Single and paired edits to an antibody Fv against a peptidoglycan binding-like domain

The target was a peptidoglycan binding-like domain-containing protein from Calditerricola satsumensis.

Target sequence: MVIDGPLFGYAGVEYRKLVRGDRGSLVVLVQNRLRAAGYYKGSCHGVFDGATEYAVKRFQRAWGLPVTGLIGWQDYVALGLIE

Starting Fv, numbered sequentially along each chain: VH: DVQLQESGPSLVKPSQTLSLTCSVTGDSITLGIWSWIRKFPGNRLEYMGYVNPGGLTYYNPSLKSRISITRDTSKNQYYLDLNSVTTEDTATYYCANHFEGYWGQGTLVTVSA VL: DIVLTQSPATLSVTPGNSVSLSCRASQSVSILLHWYQQKSHESPRLLIKFTSQLMSGIPSRFSGSGSGTDFTLSINSVETEDFGMYFCQQVRYNSWTFGGGTKLEIK

Predicted starting complex, target first:
Amino acid sequence: MVIDGPLFGYAGVEYRKLVRGDRGSLVVLVQNRLRAAGYYKGSCHGVFDGATEYAVKRFQRAWGLPVTGLIGWQDYVALGLIE
Amino acid sequence: DVQLQESGPSLVKPSQTLSLTCSVTGDSITLGIWSWIRKFPGNRLEYMGYVNPGGLTYYNPSLKSRISITRDTSKNQYYLDLNSVTTEDTATYYCANHFEGYWGQGTLVTVSA
Amino acid sequence: DIVLTQSPATLSVTPGNSVSLSCRASQSVSILLHWYQQKSHESPRLLIKFTSQLMSGIPSRFSGSGSGTDFTLSINSVETEDFGMYFCQQVRYNSWTFGGGTKLEIK
């Protein structure tokens, strides 16, 4: 499940707070979800860079979430990455 | 203050396309999720679809073959086209950015011969 | 498709008493559930987003709780301006389905 449409199923990942500078497969998943919904334009390289942070803020503003630029519990839920 | 105003015909004949405009002031339509919702007689609400900041659209599957939502960012307006209407499409139509709680006043559209 | 079942369909209450309105989803919507009030001849008014986040300007006597499939809107000490229709809406799946509504009316 993606936030703006049913591109793929609910991922069910383990919660980890993601901030600028973080790396790894969860960042790839976040970038993929944000790109599928049109918030992110870059490659899904797994580095939480400035372009990723900007995309997170755009997503948060559109969804009425706190505009923090980081991925917390509510952001994971809205992105369909956890329950 | 953010304001939304629906405009368009109040009467549409069966088989025609229902076309509505939502004019938005006080915020940019490129910064939110902008929706169309309708309320049928009998107080049933149906979510129709939205356009997001990137210009992508998502539609209620029940309407997918008949609905189109578009926008003109230079006019700060977004639009609903509902094709091949029947009397069952008679409803009050709302435009909304409902995550922020902004709704238009609604416009009643009657589909009648 | 996701079905949201609201109960009761009509709830009669004397002002000053407290009520709870139920919304049950046919499959988990996590916390992605909103509550609206709609009075006669008005547009829907967003009360609570994401299960429990009270919107600015909404009286603190309103609160929301739940997760997954079972959600509750609570109104502590109902006031006369609270009478009207209440709808829940899920925003997890693309249909963004509304419930059928609960009418809150004076007893």

All structures and all effects on binding were computed predictions, and none was measured.

The first trial, light F50L, was predicted to lower affinity sharply relative to the starting sequence. Light F50, in CDR-L2, had rested against target W63 and L65, whereas the leucine variant could not be placed reliably on the target. Leucine is hydrophobic but smaller and lacks a flat ring, which suggested that hydrophobicity alone was insufficient here. The starting design remained the parent sequence.

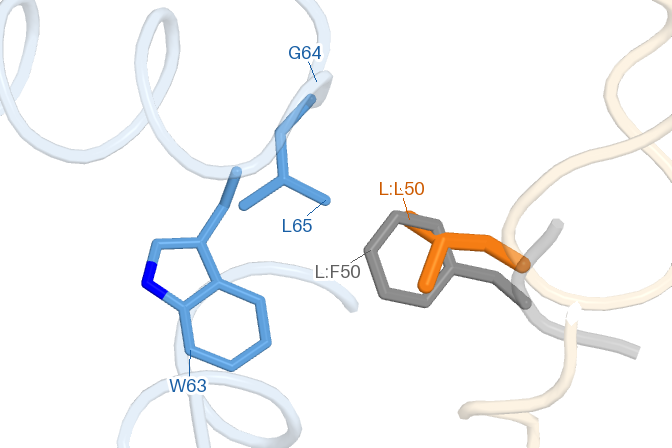
Light F50L near target W63, G64 and L65, with the old side chain in gray, the new one in orange and target residues in blue. Dashes in these pictures mark polar contacts in a single prediction; the text follows the consensus of the predictions, so the two can differ.

For light F50I, in the second trial, the predicted binding outlook was strongly negative. The phenylalanine contacts with target W63 and L65 again gave way to an uncertain model of the complex. Isoleucine branches close to the backbone and, like leucine, probably could not supply the reach or broad face of the ring. The edit was discarded.

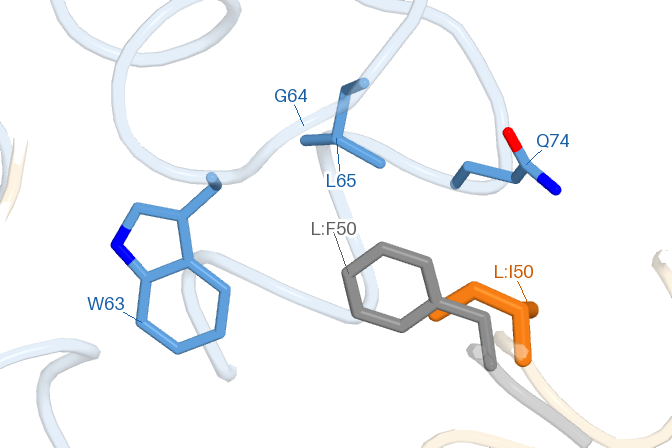
Light F50I, superimposed on the earlier design's pose, with target W63, G64, L65 and Q74.

In the third trial, heavy F99M produced much tighter predicted binding. This CDR-H3 residue lay against target W63 both as phenylalanine and as methionine, and light N94 gained a contact with target I3. The flexible, sulfur-containing side chain may have fitted the tryptophan better than a rigid ring did, although the contacts alone did not account for so large a gain. The variant became the parent sequence.

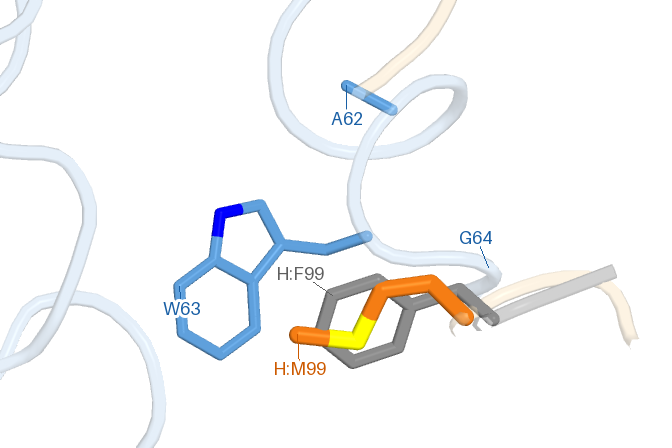
Heavy F99M beside target A62, W63 and G64.

The fourth trial modeled heavy H98L together with light I31Y, and the pair appeared to enhance binding. Heavy position 98, in CDR-H3, had no consistent contact with the target before or after. In CDR-L1, light I31 had only grazed target V77, whereas the tyrosine lay against target L65, W73, Q74 and V77 and formed a hydrogen bond to the Q74 backbone. Elsewhere, heavy Y50 and heavy N52 lost their contacts with target D4. A large ring bearing a hydroxyl suits a surface that mixes nonpolar side chains with exposed backbone, so the tyrosine was a plausible source of the gain, but the two edits were not tested separately. Both were carried into the parent sequence.

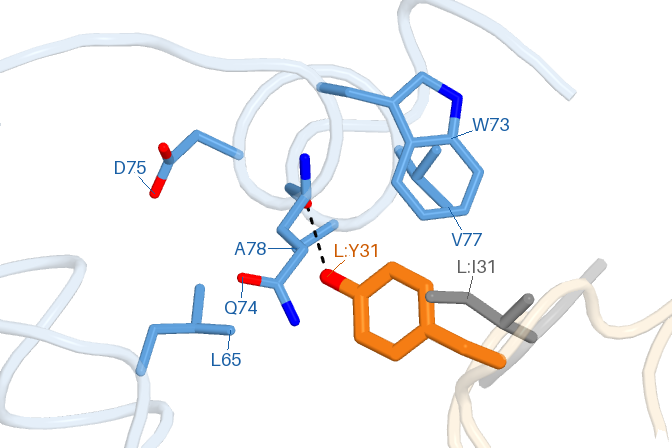
Light I31Y with target L65, W73, Q74, D75, V77 and A78.

With that parent sequence as the baseline, heavy L31N lowered predicted affinity in the fifth trial. This CDR-H1 position touched target R61 with either side chain. Arginine has a hydrocarbon stretch beneath its charged tip, and leucine probably covered it better than the polar asparagine, which gained no hydrogen bond in exchange. Leucine was retained.

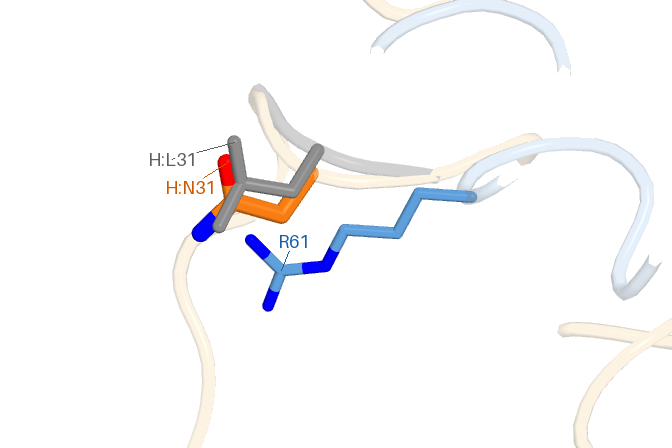
Heavy L31N next to target R61.

The computed outlook for light S30A, in the sixth trial, was roughly neutral. The CDR-L1 serine had brushed target W73 and V77, and the alanine brushed only V77. With such marginal contact, the hydroxyl apparently contributed little, and the parent sequence was left unchanged.

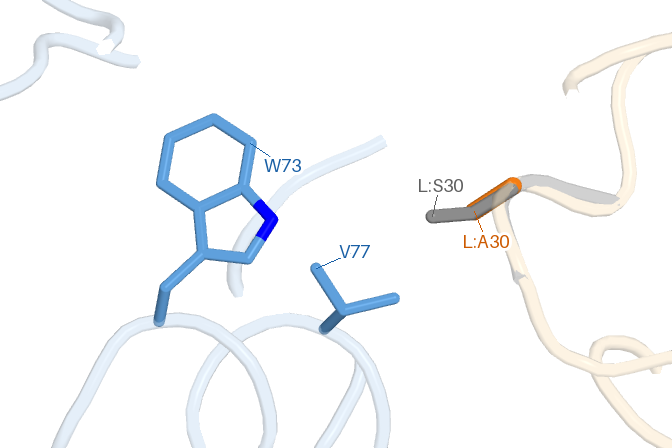
Light S30A near target W73 and V77.

Much weaker binding was predicted for light Y31D in the seventh trial. The tyrosine had covered target L65, W73, Q74 and V77 and bonded to the Q74 backbone, while the aspartate variant yielded no dependable binding geometry. A short, negatively charged side chain was probably a poor match for this largely nonpolar patch, because it covers little surface and is costly to strip of water. The edit was not kept.

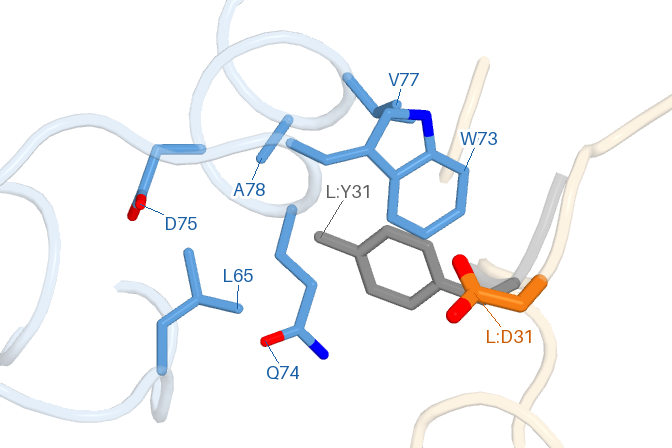
Light Y31D, overlaid on the earlier design's pose, with target L65, W73, Q74 and V77 among the residues drawn.

Light F50K was modeled in the eighth trial and appeared to impair binding severely. In the current parent sequence, light F50 rested on target L65, and with lysine the position of the Fv became uncertain. Lysine added a charge beside a hydrophobic residue, but the uncharged leucine and isoleucine had also fared badly, so loss of the ring was the simpler explanation. Phenylalanine stayed in place.

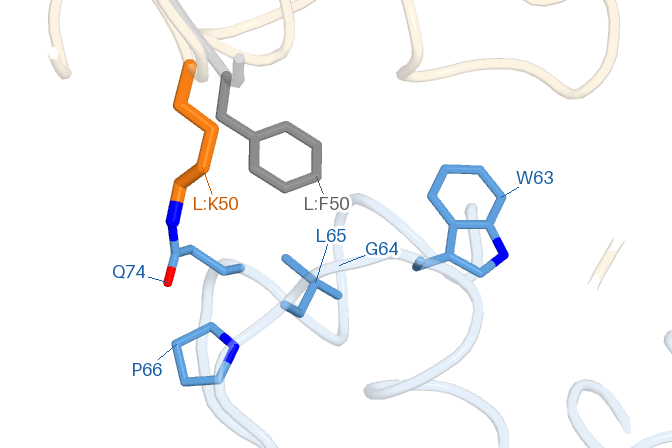
Light F50K, placed on the earlier design's pose, with target W63, G64, L65, P66 and Q74.

In the ninth trial, heavy T30E kept predicted affinity close to that of the parent sequence. Neither threonine nor glutamate at this CDR-H1 position made a persistent contact with the target, so the added charge apparently had no partner to attract or repel. The edit was not adopted.

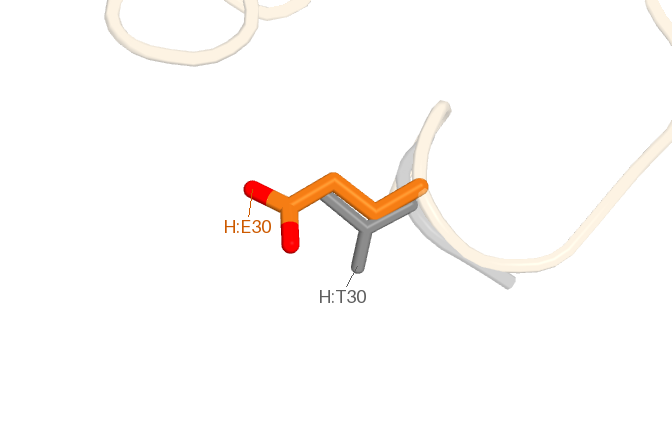
Heavy T30E, with no target residue close enough to be drawn.

The tenth trial, heavy I33V, had a strongly negative predicted outlook. Heavy I33, in CDR-H1, had fitted against target A62 and W63, and the valine variant produced no trustworthy model of the complex. Valine is only one carbon smaller, which suggested that the site depended on a close fit that the shorter side chain could not complete. Isoleucine was retained.

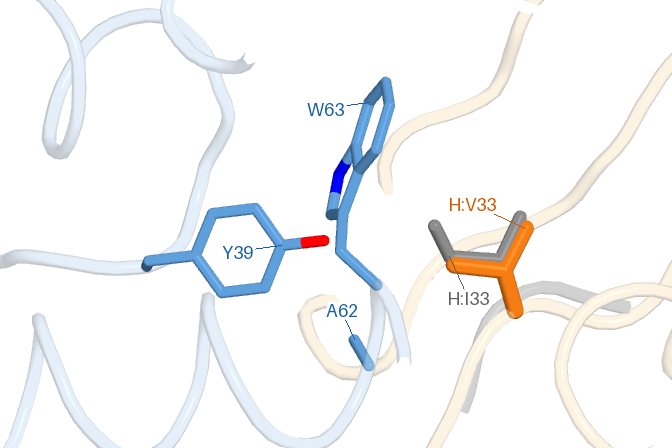
Heavy I33V, superimposed on the earlier design's pose, with target Y39, A62 and W63.

Combining heavy N52I with light Y31L in the eleventh trial gave far weaker modeled binding. Heavy N52, in CDR-H2, had formed a hydrogen bond to the backbone of target A37, and light Y31 had bonded to the backbone of target Q74 while covering the surrounding patch. The double variant could not be positioned with confidence. Neither aliphatic replacement can form a side-chain hydrogen bond, so either or both could have caused the decline. Neither was carried forward.

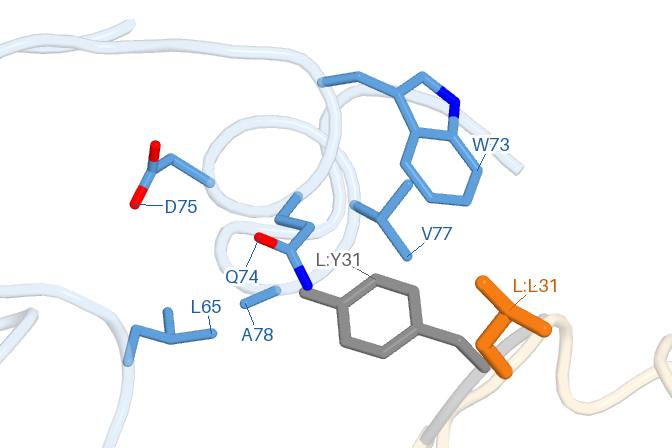
Light Y31L, overlaid on the earlier design's pose, with target L65, W73, Q74 and V77 among the residues drawn.

The twelfth trial examined heavy I33M, which appeared in the model to impair binding. Methionine preserved the contacts with target A62 and W63, and the penalty was smaller than with valine. Taken together, the two variants suggested that the site needed sufficient length but also preferred the branched, less flexible shape of isoleucine. The parent sequence was unchanged.

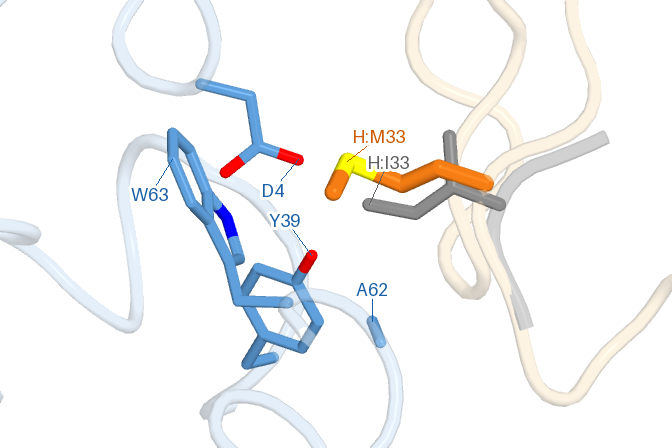
Heavy I33M with target D4, Y39, A62 and W63.

Measured against the parent sequence in the computation, light Y31R with light L32Y greatly lowered predicted affinity in the thirteenth trial. Light Y31 had spanned the patch from target L65 to V77, and its CDR-L1 neighbor, light L32, had also touched target V77. No reliable complex emerged after the edits. Arginine replaced a ring with a flexible, charged side chain, and the bulkier tyrosine at light 32 may have crowded the interface, but their effects could not be separated. Both were discarded.

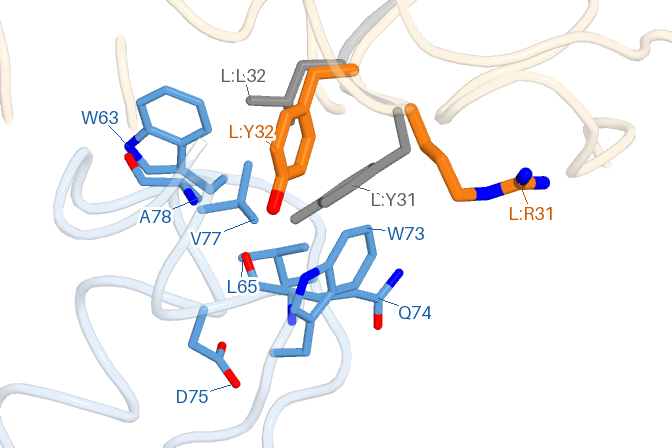
Light L32Y and light Y31R, placed on the earlier design's pose, with target W63, L65, W73, Q74 and V77 among the residues drawn.

For heavy E100H, in the fourteenth trial, the predicted outlook was positive. The CDR-H3 glutamate had made only glancing contact with target R61, despite their opposite charges, whereas the histidine formed a hydrogen bond to the R61 backbone. Histidine can donate a hydrogen bond to a backbone carbonyl, which a charged glutamate cannot, and this may explain the gain. The variant became the parent sequence.

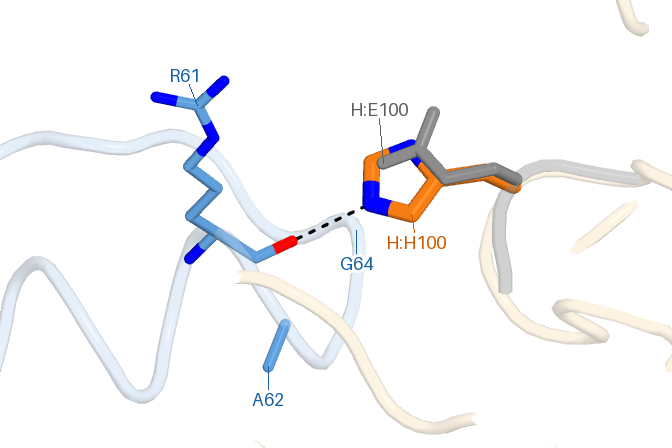
Heavy E100H beside target R61, A62 and G64.

The fifteenth trial paired heavy G54A with light R92F and produced much weaker predicted binding. Heavy G54, in CDR-H2, had lain just within reach of target G38 and R58, and light R92, in CDR-L3, had formed a hydrogen bond to the backbone of target I82. The variant's placement on the target was unresolved. Phenylalanine cannot make that bond, and alanine may have crowded the target or strained a turn that relied on glycine, but neither edit could be singled out. The pair was not kept.

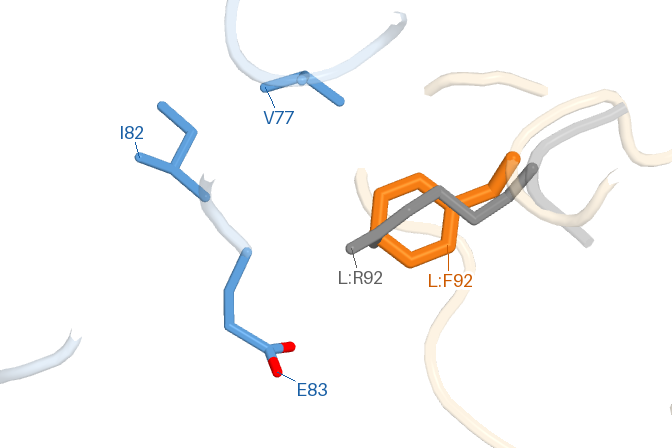
Light R92F, superimposed on the earlier design's pose, with target V77, I82 and E83.

Light F50A, modeled in the sixteenth trial, appeared to impair binding heavily. Alanine removed the ring that had rested on target L65, and no credible arrangement of the complex was obtained. The result agreed with those for leucine, isoleucine and lysine in suggesting a need for the aromatic ring, although no other aromatic residue was tried. The edit was discarded.

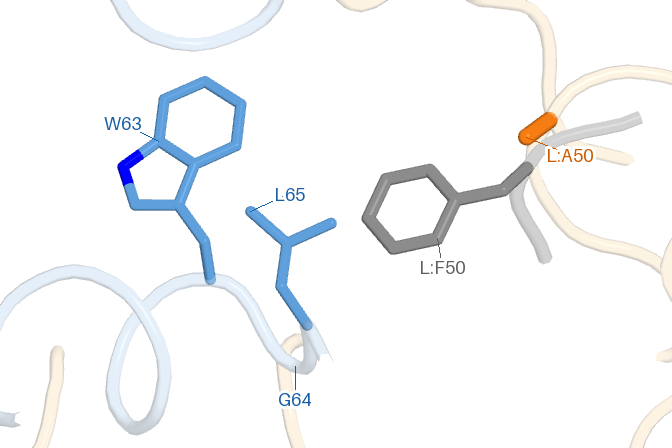
Light F50A, overlaid on the earlier design's pose, with target W63, G64 and L65.

The best design overall was the parent sequence from the fourteenth trial, which carried heavy H98L, F99M and E100H and light I31Y. Its predicted binding was far better than that of the starting design, and its interface was modeled with confidence.

Final Fv: VH: DVQLQESGPSLVKPSQTLSLTCSVTGDSITLGIWSWIRKFPGNRLEYMGYVNPGGLTYYNPSLKSRISITRDTSKNQYYLDLNSVTTEDTATYYCANLMHGYWGQGTLVTVSA VL: DIVLTQSPATLSVTPGNSVSLSCRASQSVSYLLHWYQQKSHESPRLLIKFTSQLMSGIPSRFSGSGSGTDFTLSINSVETEDFGMYFCQQVRYNSWTFGGGTKLEIK

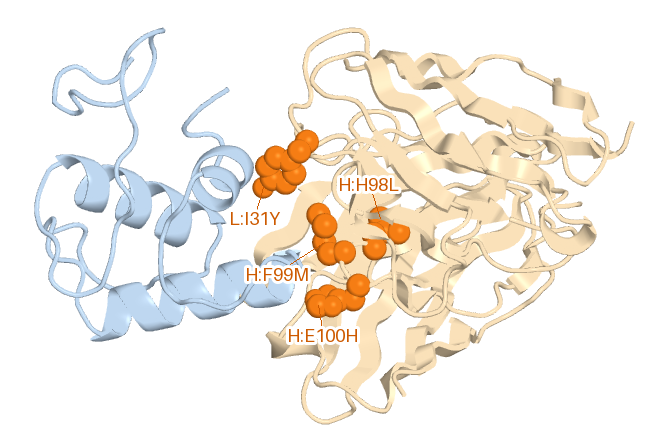
The whole final complex, with the target in pale blue, the binder in pale orange and the side chains that differ from the start as orange spheres.

The predictions favored closely fitting nonpolar side chains around target A62, W63 and L65. Heavy I33, heavy M99 and light W96 met at target W63, with isoleucine preferred to valine or methionine at heavy 33 and methionine preferred to phenylalanine at heavy 99. Target L65 was best served by the ring of light F50. On the helix bearing target W73, Q74 and V77, the models favored a large ring able to hydrogen-bond, as in light Y31, with light L32 alongside. Target R61 was covered by heavy L31 and formed a salt bridge with heavy D27, while heavy P53 lay against target Y39 and A62 and heavy L56 against target A37 and G38.

Most polar contacts in the favored design went to the target's backbone: heavy N52 to A37, heavy H100 to R61, light Y31 to Q74, light R92 to I82 and the framework residue light K49 to G64. These positions appeared to call for hydrogen-bond donors, although not all were tested individually. The predictions argued against aliphatic or charged replacements for light F50, aspartate at light 31 and asparagine at heavy 31, and against the paired edits that removed a backbone hydrogen bond. The edits tried at heavy 30 and light 30, which had little or no contact with the target, made little predicted difference.